Side-chain changes in a minibinder against integration host factor subunit beta

The starting design was a 64-residue minibinder that laid two helices against integration host factor subunit beta, part of a bacterial DNA-bending protein. All structures and outcomes here are computed predictions, untested by experiment.

Target: MRKADLINQISDKTGIPKVDVLVTLETMFKEVKSSLAAGENIYIRGFGSFITKKRAAKIGRNIKKNIAVEIPEHFIPAFKPAKEFMQEIKSSKNIKENSEKGDENEEMA

Starting design: LSPRLRRLLRLLERAGRELTRAMQRAFSPEEAGPRADREMEAAMVKWMYLFLTYKTVKEAEAAQ

The two are predicted to dock like this:
Amino acid sequence: MRKADLINQISDKTGIPKVDVLVTLETMFKEVKSSLAAGENIYIRGFGSFITKKRAAKIGRNIKKNIAVEIPEHFIPAFKPAKEFMQEIKSSKNIKENSEKGDENEEMA
Amino acid sequence: LSPRLRRLLRLLERAGRELTRAMQRAFSPEEAGPRADREMEAAMVKWMYLFLTYKTVKEAEAAQ
């Protein structure tokens, strides 16, 4: 899967020139990265969410040196597909450890 | 649920997990760097491509 394939698909459907689609996508990728680095979540209705999860400080191991090291509090990024996709995917099995995240935001399709 | 849409949903699920892993590598002190950034971008592109494909097929099948 190449970026050019995505650009072509968008350009063909919208009539937007490929160079403009490319700039838009690259800017979006950079903004997602910078927002997550700042600890800011991004919620996009009907698409999904780029979020961070807080990890508490703990003592870990440096596998190479087999010594204890302090792992400070930090944020771990994740991508969560929109609730409608999650419901379809779960239809074959009900695994329920984080099913509540999407309920607080109502989404119009 | 058509077999085509079901297959696309499975691909989207896998691509979503791959995207989360690539994001975690890009922000990992051990893995961060230009290569991890490129892998994160590639995973985002893959997910977006599958997302658009799913939406297109879903709309086409709903019109029938």
């Amino acid at each position: 899967m190449r970026k050019a394939d995505l650009i072509n698909q968008i350009s063909d459907k919208t009539g937007i020139p490929k160079v403009d689609v490319l700039v838009t996508l690259e800017t979006m990728f950079k903004e997602v990265k910078s927002s997550l680095a700042a600890g800011e979540n991004i919620y996009i209705r009907g698409f999904g969410s780029f979020i961070t999860k807080k990890r508490a400080a703990k003592i870990g191991r440096n596998i190479k040196k087999n010594i204890a090291v302090e792992i400070p509090e930090h944020f771990i990024p994740a991508f969560k597909p929109a609730k409608e996709f999650m419901q379809e995917i779960k239809s074959s099995k009900n695994i329920k450890e984080n099913s509540e995240k999407g309920d607080e935001n109502e989404e119009m399709a | 649920l058509s077999p085509r849409l079901r297959r696309l949903l499975r691909l989207l699920e896998r691509a979503g997990r791959e995207l989360t892993r690539a994001m975690q590598r890009a922000f990992s002190p051990e893995e961060a760097g230009p290569r991890a950034d490129r892998e994160m971008e590639a995973a985002m592109v893959k997910w977006m491509y599958l997302f658009l494909t799913y939406k297109t097929v879903k709309e086409a099948e709903a019109a029938q």

The binder's first helix ran along the target strand from P77 to F79 and reached the helix carrying F85. Its second helix covered a largely hydrophobic surface that included target L6, F29 and F47. Each mutant was compared with the working design, meaning the best one so far.

What L19A produced was far weaker predicted binding. Binder L19 had rested against target F79, and the mutant could not be placed reliably on the target. Alanine was probably too short to cover that ring.

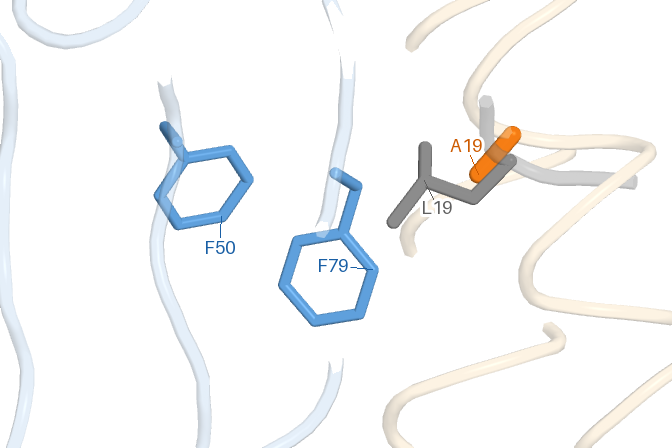
L19A near target F50 and F79, with the old side chain in gray, the new one in orange and target residues in blue. In every panel, a dashed line is a polar contact in that particular model; the description keeps to bonds found in a majority of the models.

Seemingly, the L52R+Y54F mutant's modelled affinity was far lower. Binder L52 had lain against target Q9 and I10, and Y54 against F85. No dependable complex emerged, so the added charge and the missing hydroxyl could not be judged separately.

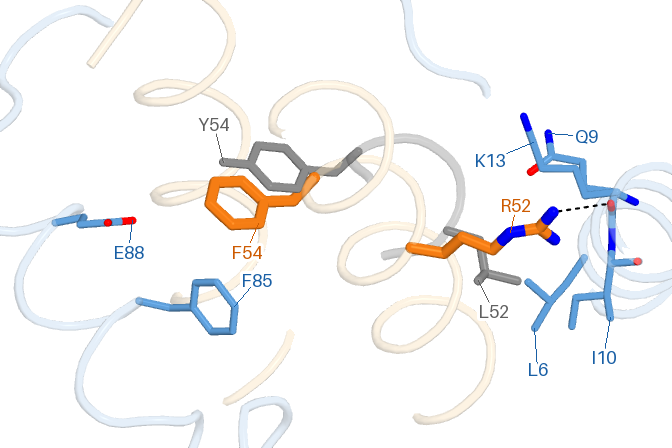
L52R+Y54F with target Q9, I10, K13 and F85.

L19H+E41D yielded a much looser predicted binder, again with uncertain placement. It put a polar ring where leucine had met target F79, and shortened the glutamate that had touched target F29 and formed a salt bridge with K3. Either change could have been responsible.

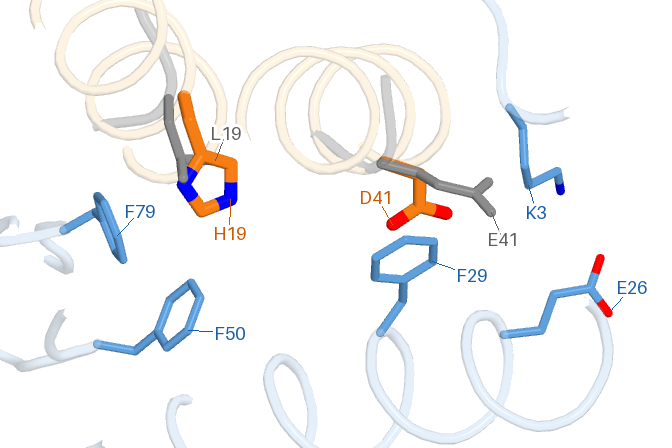
L19H+E41D laid onto the earlier design's pose, with target K3, E26, F29 and F79.

L19H alone gave far weaker predicted binding and no settled position on the target. It was therefore enough to spoil the previous pair, leaving E41D unjudged. Together with L19A, it suggested that target F79 needed a neighbor both sizeable and nonpolar.

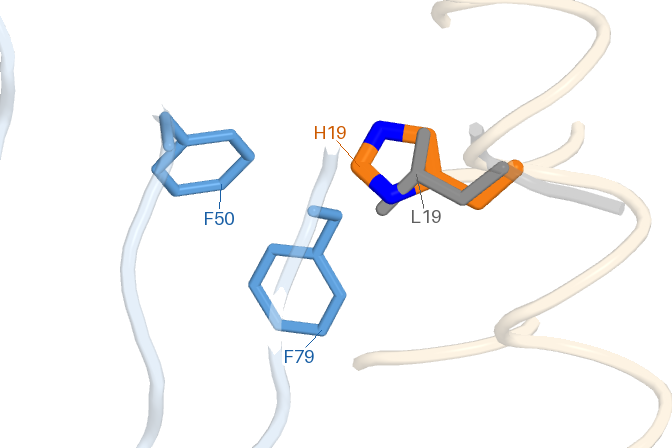
L19H laid onto the earlier design's pose, beside target F50 and F79.

For L19I+M48H, computed affinity was far lower, and the binding mode was unresolved. Binder M48 had nestled among target L6, L25, M28, F29 and F47, an oily setting likely to suit histidine poorly. Isoleucine kept position 19 hydrophobic but altered its branching, and its own effect remained unknown.

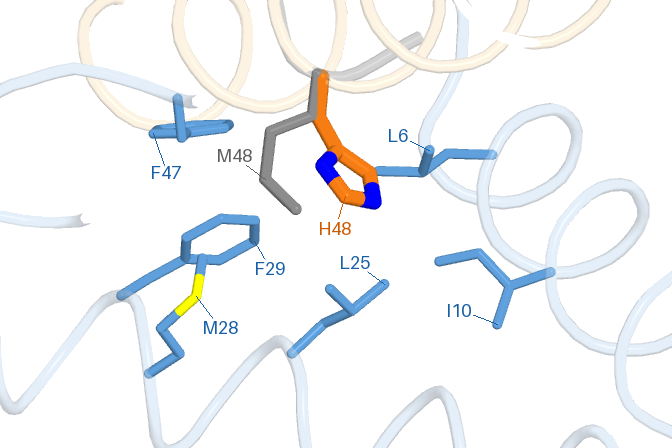
M48H laid onto the earlier design's pose, among target L6, L25, M28, F29 and F47.

F27E+T56E made a much looser binder in the predictions, with no trustworthy arrangement. Binder F27 had filled the space between target K33, L36, A37 and P77, while T56 had hydrogen-bonded to K13. Both positions had a target lysine nearby, but opposite charges evidently were not enough.

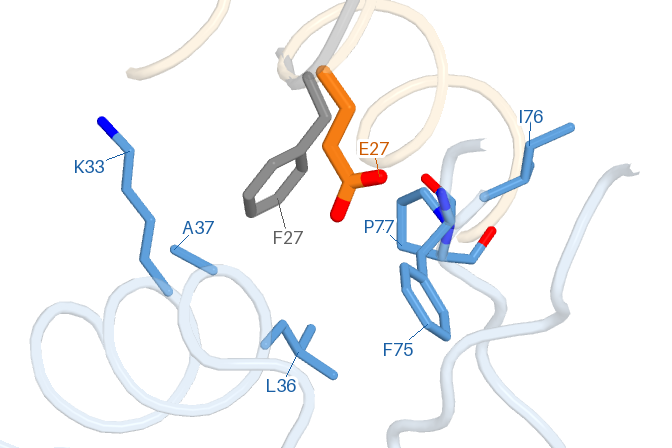
F27E laid onto the earlier design's pose, near target K33, L36, A37 and P77.

What L12S+G16A produced was tighter predicted binding, and this became the working design. Binder S12 still touched target F85, as leucine had. G16 had only grazed target F79, whereas A16 sat against both F79 and P81. Elsewhere, binder T53 gained a hydrogen bond to target Q9, and binder F51 lost touch with target G46. The new methyl group plausibly filled a gap, and alanine favors helices more than glycine does, but neither change was tried alone.

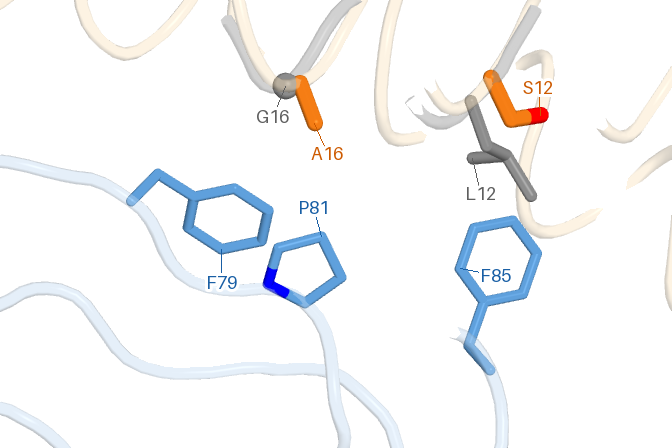
L12S+G16A with target F79, P81 and F85.

The modelled affinity of E41Q+T56A was far lower. In the working design, binder E41 had steadily contacted only target F29. Glutamine kept that contact and added hydrogen bonds to target K3 and E26, but A56 lost the bond to K13. The bonds from binder Q24 to the target P77 backbone and from T53 to target Q9 also disappeared. These losses may have outweighed the gains, though neither change could be singled out.

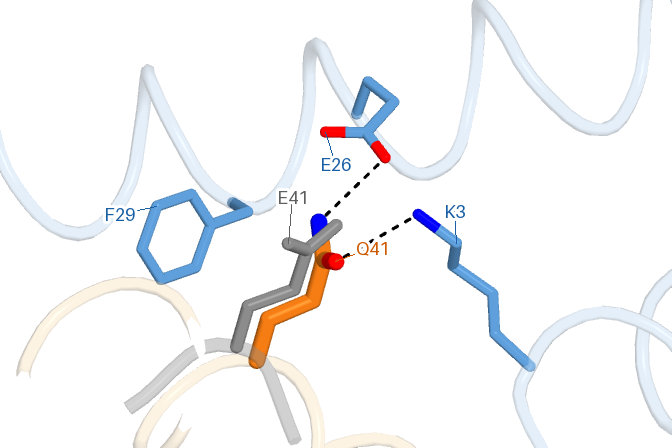
E41Q near target K3, E26 and F29.

R10K+F27Y yielded a much looser predicted binder. Neither side chain at binder position 10 held a lasting target contact. Y27 kept target P77 but lost K33, L36 and A37, suggesting that its hydroxyl fitted the site badly, although R10K could have contributed. Farther off, binder L9 left target E88, and E13 lost a salt bridge to target K93.

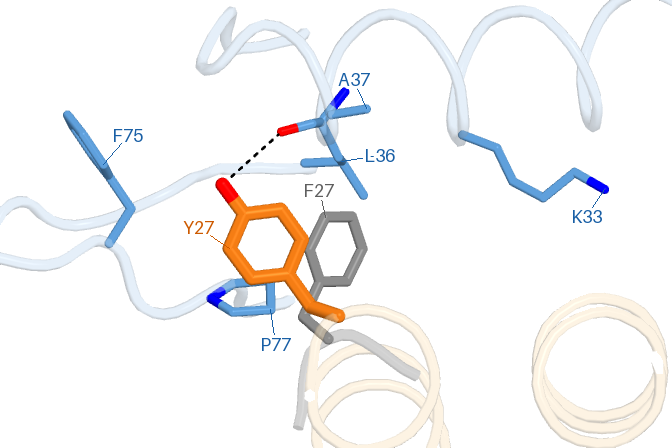
F27Y with target K33, L36, A37 and P77.

L52K led to far weaker predicted binding. Leucine's contacts with target Q9 and I10 vanished, and the lysine sat near target K13, another positive charge. Binder E41 picked up target K3, but K46, Y49 and T53 lost contacts with target M1, D5 and Q9, respectively. Lost hydrophobic packing and repulsion were likely causes, and would also fit the earlier mutant containing L52R.

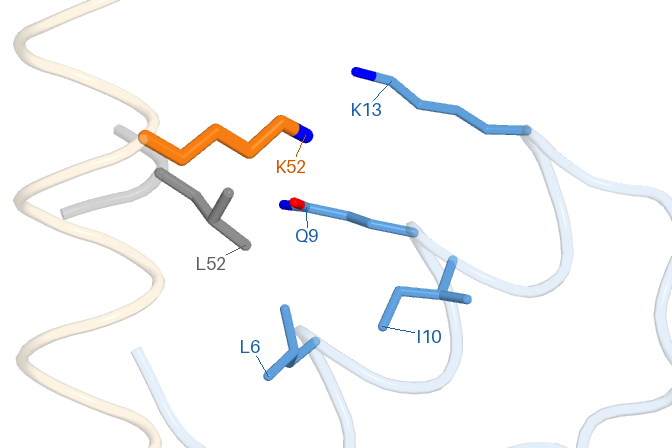
L52K near target Q9, I10 and K13.

With E41R, computed affinity was far lower, and no reliable complex formed. The glutamate had lain against target F29, near K3 and E26. A bulkier, positive side chain may have crowded the site or repelled K3, but the contacts could not settle that.

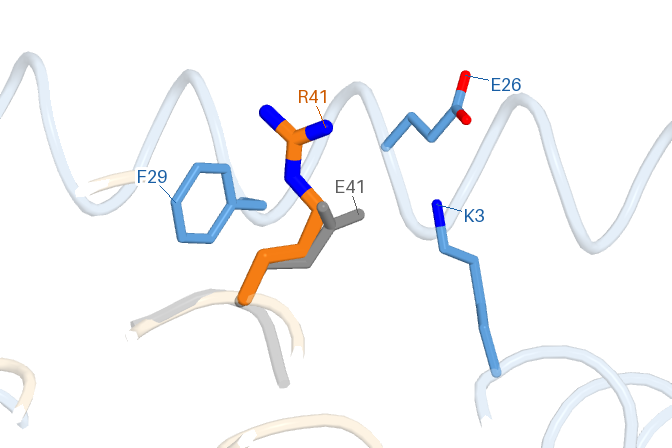
E41R laid onto the earlier design's pose, near target K3, E26 and F29.

M40W+K46N yielded a binder predicted to be roughly equivalent to the working design, and was not kept. Binder M40 had made no persistent contact, while W40 reached target V32 and K33. N46 traded lysine's contact with target M1 for a contact and hydrogen bond with R2. The new interactions either mattered little or were offset by losses.

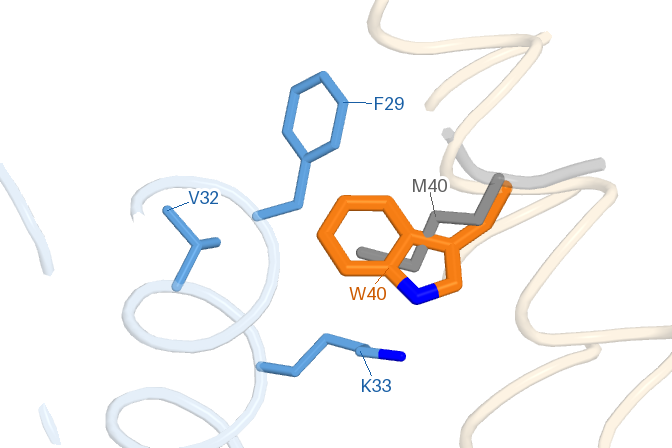
M40W with target F29, V32 and K33.

What Q24L produced was far weaker predicted binding. Leucine still touched target P77 but could not make glutamine's hydrogen bond to its backbone. Since this was the only contact that changed, that bond probably helped anchor the first helix.

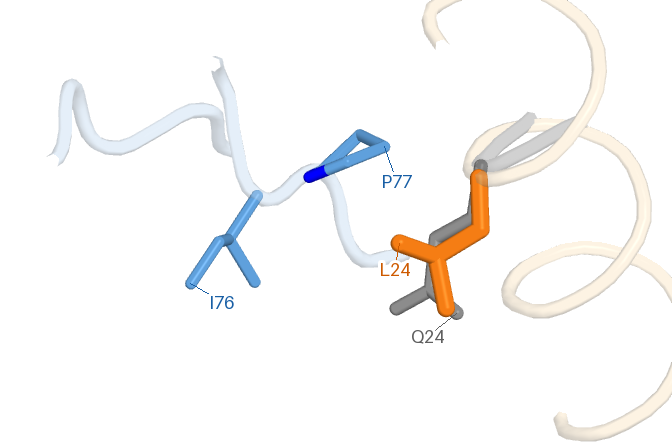
Q24L beside target I76 and P77.

The D37G mutant's modelled affinity was about the same, and the working design stayed as it was. Binder D37 had formed a salt bridge with target K33, which glycine scarcely reached. The bridge apparently added little, as is common for ion pairs that water can reach.

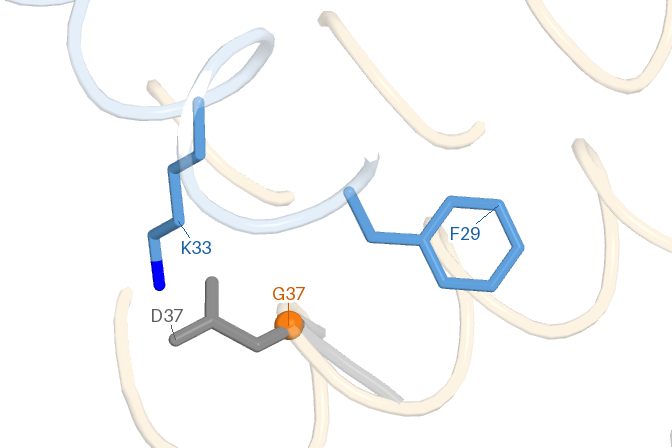
D37G near target F29 and K33.

A16V yielded a looser predicted binder. Valine touched target F79 and P81 just as alanine had, but binder Q24 lost its hydrogen bond to the target P77 backbone. The larger, branched side chain may have nudged the helix away, implying room for little more than a methyl group.

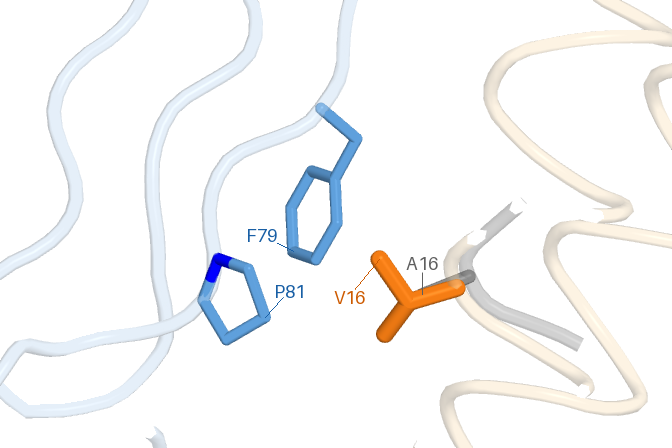
A16V with target F79 and P81.

W47F gave tighter predicted binding and was carried forward. The binder's new phenylalanine met the same target residues as the tryptophan had: F47, F79, P81 and F85. The contacts therefore did not explain the gain, though a smaller, wholly nonpolar ring may have fitted this aromatic cluster more comfortably.

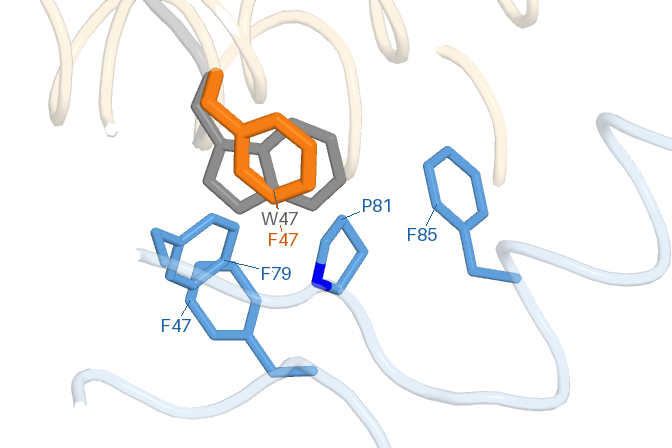
Binder W47F among target F47, F79, P81 and F85.

The best design overall was thus L12S+G16A+W47F. It was predicted to bind far better than the start, with a confidently modelled interface.

Final design: LSPRLRRLLRLSERAARELTRAMQRAFSPEEAGPRADREMEAAMVKFMYLFLTYKTVKEAEAAQ

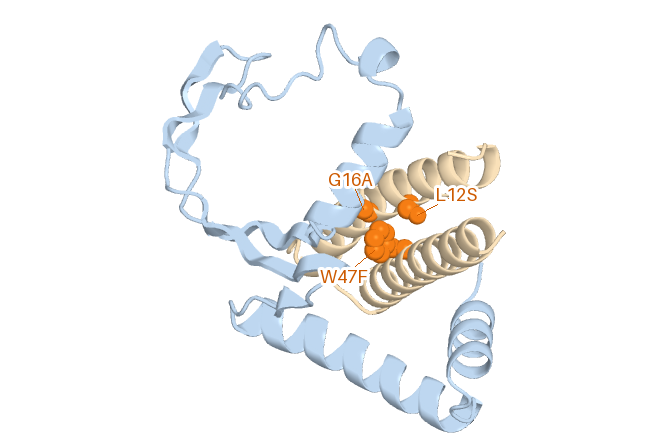
The final complex, with the target in pale blue, the binder in pale orange and side chains that differ from the start as orange spheres.

For this target, the predictions favored closely fitting nonpolar side chains around target F79: leucine at binder position 19, alanine at 16 (introduced with serine at 12), and phenylalanine over tryptophan at 47. They also favored glutamine at 24 to bond with the target backbone, leucine at 52 against target I10, and glutamate over arginine at 41. Keeping binder F27, M48 and T56 looked prudent, although they were only changed in pairs.

The changes to avoid were a small or polar residue at binder position 19, valine at 16, loss of the hydrogen bond at 24, and positive charge at 41 or 52. The salt bridge from binder D37 appeared dispensable, and extra contacts at 40 and 46 brought no net predicted benefit.